# Reshaping a nanobody against a PemK-like toxin

The target is a PemK-like plasmid maintenance toxin from Hyphomicrobiales.

Target sequence: MLPAEIKVGHVFRYSYLWHWQHREGREEGDKDRPCLVLALVAMQEDGSPVVRVLPITHSPPSDPDDAIEIPAAVKLRLRLDGERSWIVLTESNRFAWPGPDIRPLETESGYYGPLPPSLFAAVKRRFIAIATGQAHTSTSRTA

Starting nanobody, numbered sequentially: DVQLVESGGGLVQPGGSLRLSCAASESIADIIVMAWYRQGPGEQRELVAVIMTQSDGEYADSVKGRFTISRDNAKNMVYLLMSNLRPEDTAVYYCNRSKNQPWGQGTQVTVSS

In silico complex, binder last:
């Protein structure tokens, strides 16, 4: 199912567009991936909510401060694959919900599920710390 | 470049309240975070509060429970509601999106009996 509602702190299936792809003029990512709904950040004039999402990757960060590893137990509960995964903190996608890039899941909610509250709090805190510096890149998605 | 103009400062007694405003010259809807900083006499500028959404802020320990940051993207405004003010809150307050952006003039808050 596609997600019927926004669930902040939940992981969903999404065609994430990496910043380097965006710089090349691409409007779609290479593949679907798990992504975290980080925040509801705005409302458009027509009342559409705007969200910010973070990509989850199997690529370990060059700098350990640039990503947070998802514990294996959390990955198991979310029914993600068995490979190590990181929530990337240095870039995000921003779009009007639901947009064309959300992908259906076999779950009733359309989500894999929530992060544990303490993990989500840590992700949010570190994301905000990076964003107040210089190291974050936001990509706005075409509707 | 977004230009930011701070206002709402003034002289207030200990225990008092003030609401600071930050007016942006253009849309802030796409700006990831907005923040308030302060610089007291002879001190370094410090982060006071930061907000990514329109209502959920994060705060320095010294102001938690007393200050509330908010942003109104439709009006291009950022606010800092300060309550239960103390003499150590005396500072010039600045609004900015990140430390490496140009600083405005700020707004002076003085807490004194």
């Amino acid at each position: 199912m596609l997600p019927a509602e926004i669930k902040v702190g939940h992981v969903f299936r999404y065609s994430y567009l990496w910043h380097w792809q965006h710089r090349e003029g691409r409007e779609e990512g290479d593949k679907d991936r798990p992504c975290l709904v980080l925040a509801l950040v705005a409302m458009q004039e027509d009342g559409s909510p705007v969200v910010r999402v973070l990509p989850i990757t199997h690529s370990p960060p060059s700098d350990p401060d640039d990503a947070i590893e998802i514990p294996a137990a959390v990955k198991l509960r979310l029914r993600l694959d068995g490979e190590r995964s990181w929530i990337v903190l240095t870039e995000s996608n921003r779009f009007a919900w639901p947009g064309p890039d959300i992908r259906p899941l076999e779950t009733e909610s359309g989500y894999y599920g929530p992060l544990p509250p303490s993990l989500f709090a840590a992700v949010k805190r570190r994301f905000i710390a990076i964003a107040t510096g210089q190291a974050h890149t936001s990509t706005s998605r075409t509707a | 470049d977004v230009q930011l103009v701070e206002s709402g400062g003034g002289l207030v007694q200990p225990g008092g309240s003030l609401r600071l405003s930050c007016a942006a010259s253009e849309s802030i809807a796409d700006i990831i975070v907005m923040a308030w900083y302060r610089q007291g006499p002879g001190e370094q500028r410090e982060l006071v509060a930061v907000i990514m959404t329109q209502s959920d802020g994060e705060y320095a320990d010294s102001v938690k429970g007393r200050f509330t940051i908010s942003r109104d993207n439709a009006k291009n405004m950022v606010y800092l509601l300060m309550s239960n003010l103390r003499p150590e809150d005396t500072a010039v307050y600045y609004c900015n999106r990140s430390k490496n952006q140009p600083w405005g003039q700020g707004t002076q808050v003085t807490v004194s009996s």

All structures and effects here come from comparing computed models of the complex, and none is measured.

## What do p.Arg97Asn, p.Ser98Tyr, p.Lys99Arg and p.Asn100Asp do?

Predicted affinity is far lower. The parent's CDR3 loop hydrogen-bonds to target Thr132 and Gln134, whereas the rewritten design cannot be placed reliably. No single change can be blamed.

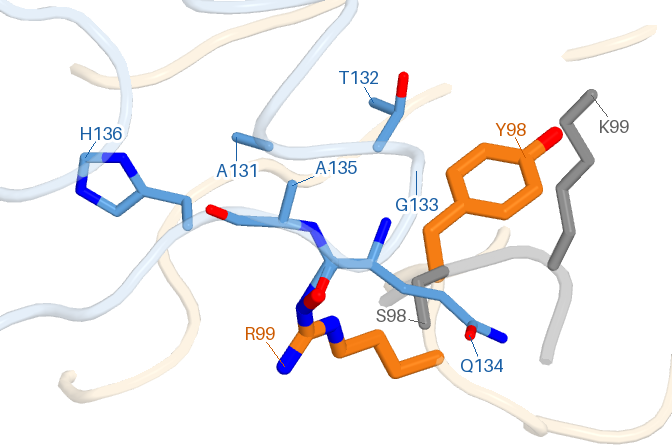
Changes p.Ser98Tyr and p.Lys99Arg near target Thr132 and Gln134, with old side chains gray, new ones orange and target residues blue. In every panel, a dashed line is a polar contact in that particular model; the text follows the consensus of the predictions, so the two can differ.

## How do p.Ala29Leu and p.Asn100Leu fare?

The pair is computed to be highly unfavorable. Binder position 29 goes from grazing target Arg94 to resting on Ala42. Binder Leu100 lies against target Gly133 and Gln134 but cannot make asparagine's hydrogen bond to the latter, a loss that may outweigh the added packing.

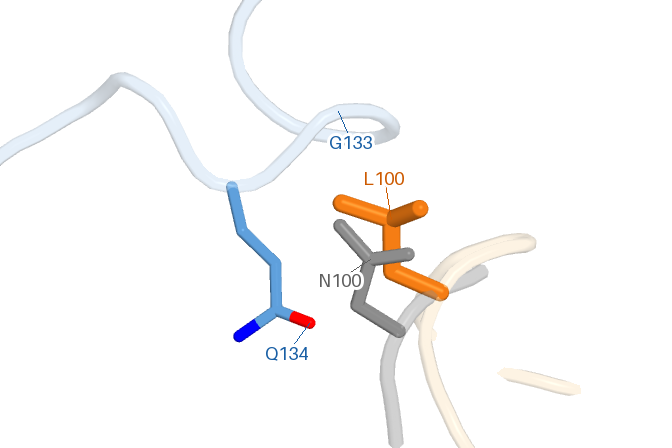
Change p.Asn100Leu beside target Gly133 and Gln134.

## What follows from p.Met52Leu and p.Lys99Pro?

Predicted binding is sharply reduced, and no dependable arrangement emerges. The parent's Met52 nestles among target Leu38, Ala39, Lys124, Phe127 and Ile128, while its Lys99 pairs backbones with target Thr132. Proline, rigid and lacking an amide hydrogen, may disrupt that pairing.

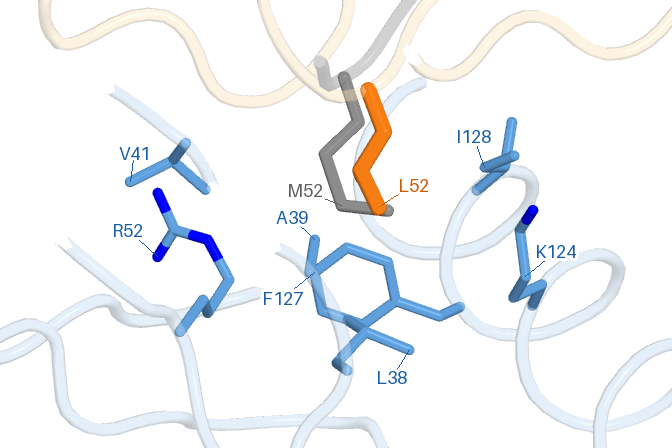
Change p.Met52Leu among target Leu38, Phe127 and Ile128.

## What about p.Ile32Leu, p.Val33Lys, p.Thr53Phe and p.Glu58Tyr?

This design is predicted to bind much more weakly, and its placement is uncertain. The parent's Val33 sits against target Ala131 and Thr132, where a long, charged lysine may fit poorly, though the step does not isolate it.

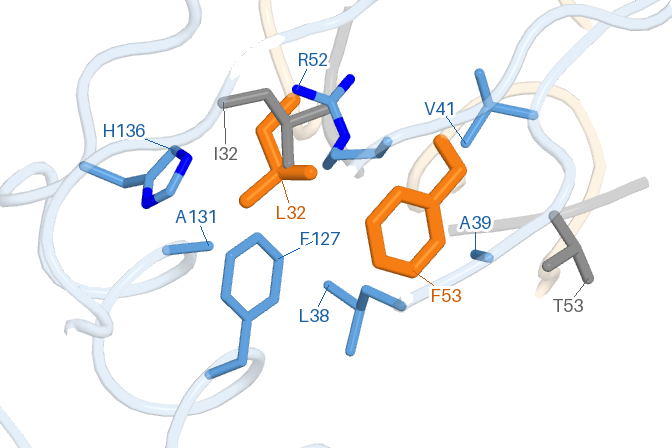
Changes p.Ile32Leu and p.Thr53Phe near target Val41, Arg52 and Phe127.

## How do p.Ile31Phe, p.Thr53Val, p.Gln54Glu and p.Glu58Trp compare?

They are inferior to the parent by the score. Binder Val53 gains packing against target Val41, but binder Phe31, Glu54 and Trp58 only skim the surface. Loosening the contact between binder position 58 and target Ile128 may contribute.

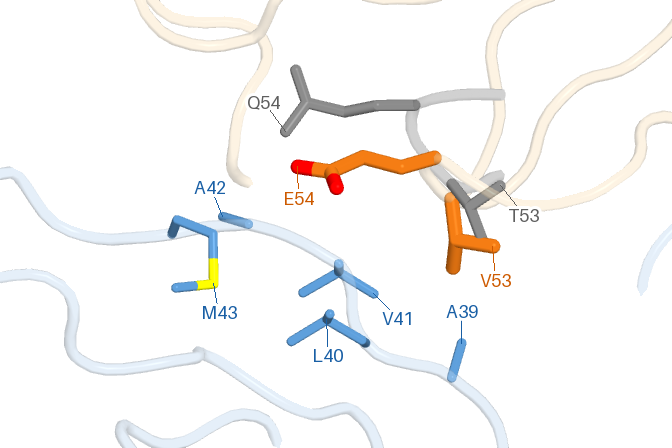
Changes p.Thr53Val and p.Gln54Glu along target Ala39 to Met43.

## What happens with p.Glu58Trp and p.Lys99Glu?

Predicted affinity is much lower, so the starting design remains the parent. Its Glu58 leans on target Ile128 and its Lys99 bonds to target Thr132. The variant has no trustworthy placement, leaving the cause unresolved.

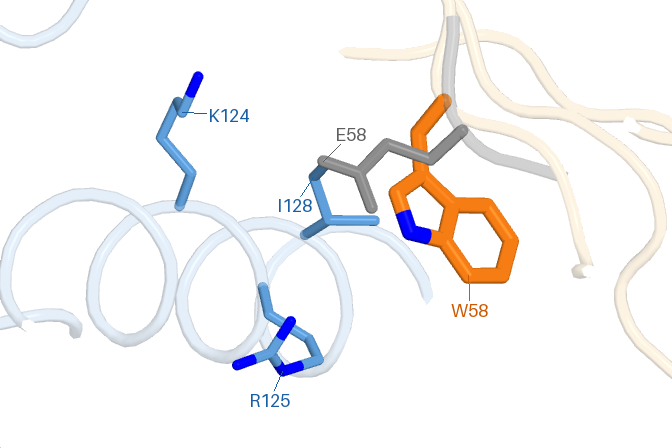
Change p.Glu58Trp near target Lys124, Arg125 and Ile128.

## Where do p.Met52Leu, p.Thr53Gly and p.Asp56Trp lead?

Predicted binding is improved, and this design becomes the parent. Binder Trp56 reaches Lys124 and Ile128 on the target helix, where aspartate had no lasting contact. Binder Leu52 keeps to that helix but releases target Leu38 and Ala39.

Flexible Gly53 may let the binder settle differently: its Asp30 gains a backbone hydrogen bond to target Arg52 and its Ile32 meets target Val41, although its Glu58 leaves target Ile128.

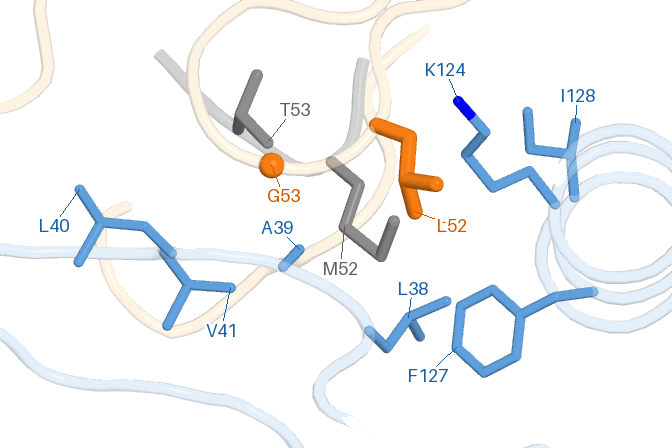
Changes p.Met52Leu and p.Thr53Gly near target Ala39, Val41 and Phe127.

## What comes of p.Trp56Asn, p.Arg97Tyr, p.Ser98Leu and p.Lys99Ser?

The step is computed to be strongly unfavorable. Binder Asn56 loses tryptophan's packing against target Lys124 and Ile128, a plausible cost. Binder Ser99 preserves the backbone bond to target Thr132, and binder Glu58 gains a salt bridge to target Lys124, but these apparently do not compensate.

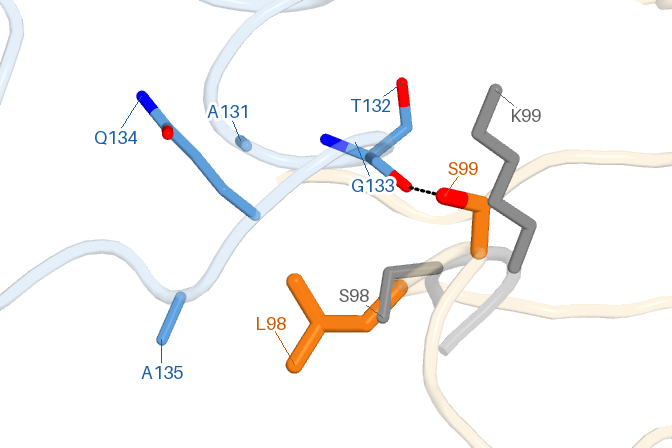
Changes p.Ser98Leu and p.Lys99Ser beside target Ala131 to Ala135.

## What is the effect of p.Val33Phe, p.Trp56Glu and p.Glu58Gln?

Predicted binding is greatly reduced, with no convincing fit. The parent's compact Val33 touches target Phe127 and Ala131, so phenylalanine may crowd the helix. Removing the binder's Trp56 ring could also matter.

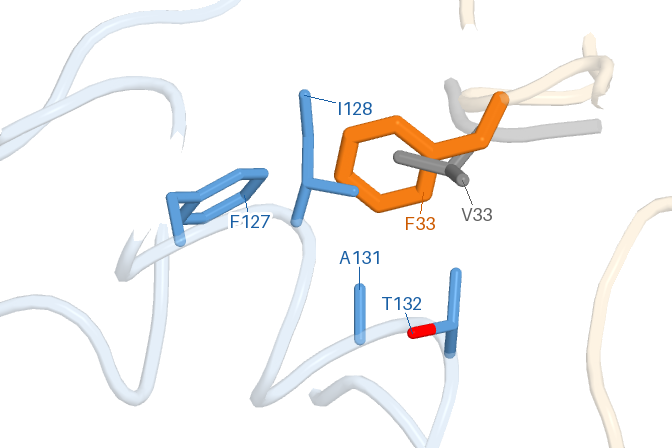
Change p.Val33Phe facing target Phe127, Ile128 and Ala131.

## How do p.Gln54Leu and p.Glu58Asp perform?

The design is predicted to bind more tightly, and both changes are kept. Binder Leu54 retains the backbone hydrogen bond with target Leu40 and extends its packing from Val41 to Leu40 and Ala42, suggesting that leucine suits this nonpolar strand. Binder Asp58 turns a packing contact with target Arg125 into a salt bridge. Either change may account for the gain.

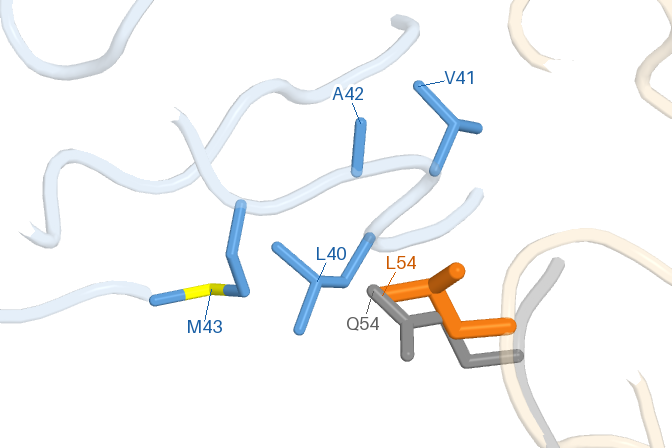
Change p.Gln54Leu along target Leu40, Val41 and Ala42.

## What do p.Trp56Asp, p.Gly57Thr, p.Ser98Asn and p.Lys99Ile bring?

Predicted affinity is higher, making this the parent. Binder Asp56 gives up tryptophan's contact with target Ile128 but pairs its negative charge with target Lys124. The binder's Asp58 loses its salt bridge, and its Thr57 makes no persistent contact.

In CDR3, binder Asn98 hydrogen-bonds to the target backbone at Ala131, where serine used Thr132. Binder Ile99 keeps the backbone pairing with target Thr132 and adds packing against Gly133. The credit cannot be divided among these changes.

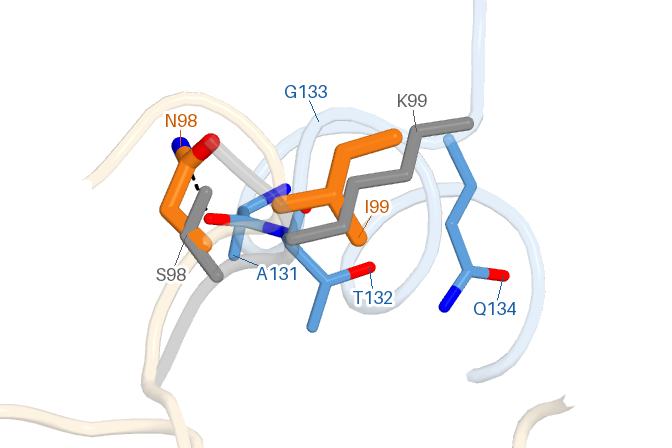
Changes p.Ser98Asn and p.Lys99Ile beside target Ala131, Thr132 and Gly133.

## How do p.Ile32Pro and p.Gln101Gly turn out?

They are far inferior by the score. Binder Pro32 still touches target Arg52 and Phe127 but loses Val41, and binder Asn98 loses its hold on target Ala131 and Thr132. Binder position 101 has no stable contact either way, so proline is the likelier cause, though glycine could loosen CDR3.

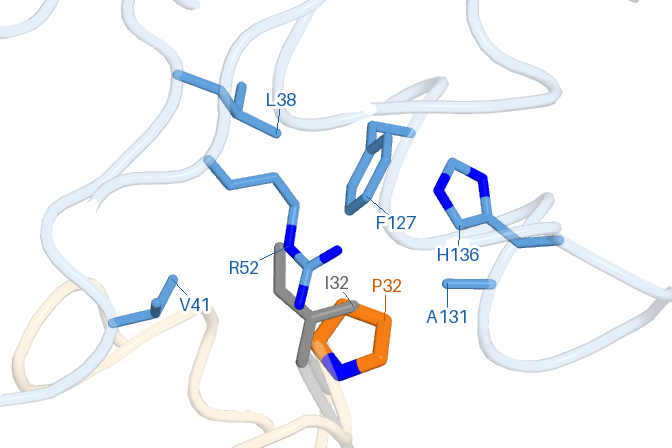
Change p.Ile32Pro among target Val41, Arg52 and Phe127.

## What results from p.Gly53Thr and p.Asn98Ser?

The variant is predicted to bind far more weakly and has no well-defined position on the target. The parent's Gly53 brushes target Ala39 to Val41, and its Asn98 bonds to target Ala131. Threonine and serine were both accommodated in the starting design, so their effect seems to depend on the surrounding sequence.

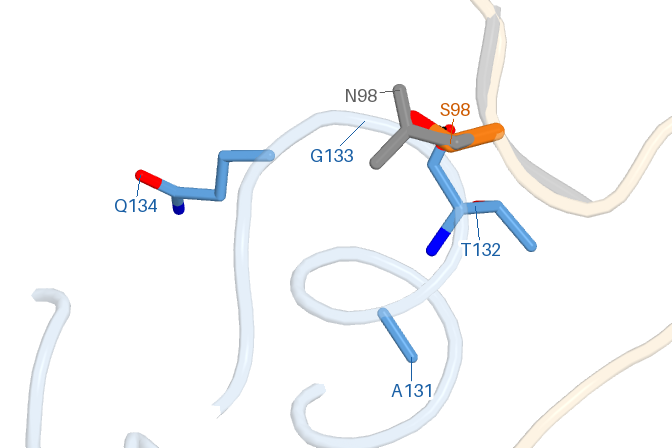
Change p.Asn98Ser near target Ala131 and Thr132.

## What difference do p.Ile32Val and p.Asp56Asn make?

Predicted affinity is far lower, despite the conservative chemistry. Binder Val32, one carbon smaller, no longer reaches target Val41, and the binder's neutral Asn56 cannot form the salt bridge to target Lys124. Either loss could be responsible.

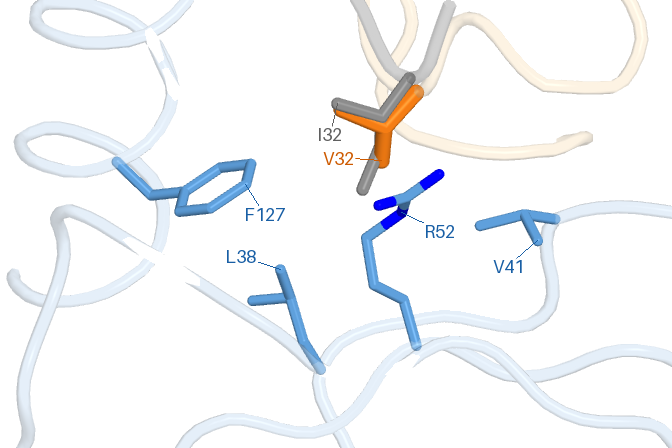
Change p.Ile32Val near target Leu38, Val41 and Phe127.

## What about p.Ile32Thr, p.Val33Leu, p.Arg97Asn and p.Asn98Gly?

Together they are computed to be very unfavorable. Binder Thr32 gains a hydrogen bond to target Arg52, and binder Gly98 bonds to target Gln134 instead of Ala131. However, binder Leu33 leaves target Ala131, binder Leu52 leaves target Ile128, and binder Ile99 loses its backbone pairing with target Thr132. The new bonds appear to be a poor trade.

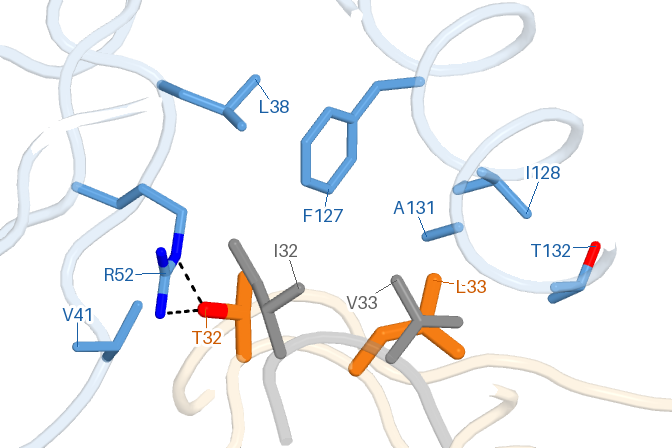
Changes p.Ile32Thr and p.Val33Leu near target Arg52, Ile128 and Thr132.

## Where do p.Ile32Leu, p.Gly53Val and p.Leu54Phe take the design?

Predicted binding is steeply reduced, and the parent stays. Its Gly53 and Leu54 lie along the target strand around Leu40 and Val41. Larger side chains may crowd that strand, but the modelled complex is too uncertain to show it.

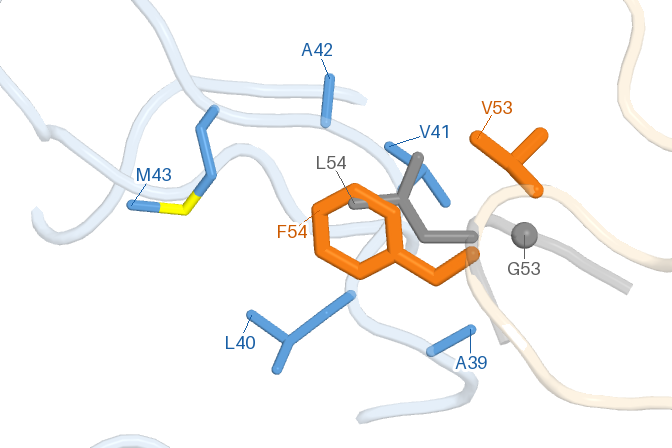
Changes p.Leu54Phe and p.Gly53Val along target Ala39 to Met43.

## Which design emerges?

The best design, predicted to bind far more tightly than the start, carries p.Met52Leu, p.Thr53Gly, p.Gln54Leu, p.Gly57Thr, p.Glu58Asp, p.Ser98Asn and p.Lys99Ile. Its position 56 has returned to aspartate.

Final sequence: DVQLVESGGGLVQPGGSLRLSCAASESIADIIVMAWYRQGPGEQRELVAVILGLSDTDYADSVKGRFTISRDNAKNMVYLLMSNLRPEDTAVYYCNRNINQPWGQGTQVTVSS

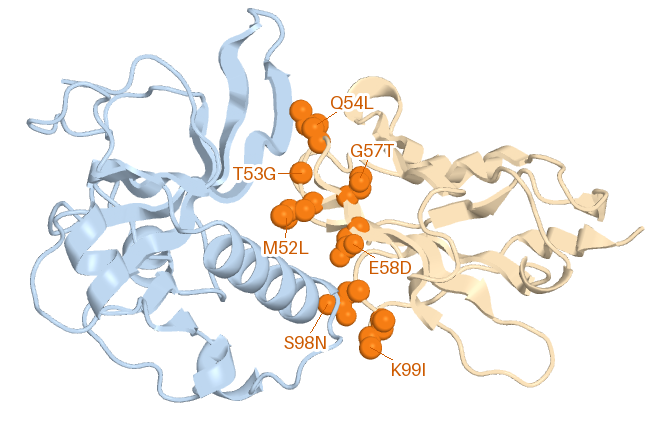
The final complex, with the target pale blue, the binder pale orange and side chains that differ from the start as orange spheres.

## What does this target want from a binder?

The predictions favor medium-sized aliphatic side chains across the target's strand and helix. Binder Ile32 spans target Val41, Arg52 and Phe127, while binder Val33, Val50 and Leu52 gather around target Ile128. Binder Leu54, next to a small Gly53, covers target Leu40 to Ala42.

Around this core, they favor acidic binder residues, Asp30 and Asp56, opposite target Arg94 and Lys124. They also favor hydrogen bonds to the target backbone at Leu40, Ala131 and Thr132, made by binder Leu54, Asn98 and Ile99 respectively.

Predicted affinity is lower in designs that replace binder Ile32, enlarge Val33, add a side chain to Gly53, or put asparagine at 56 or proline at 99. Every step combines changes, so these cautions are inferences, not effects shown one residue at a time.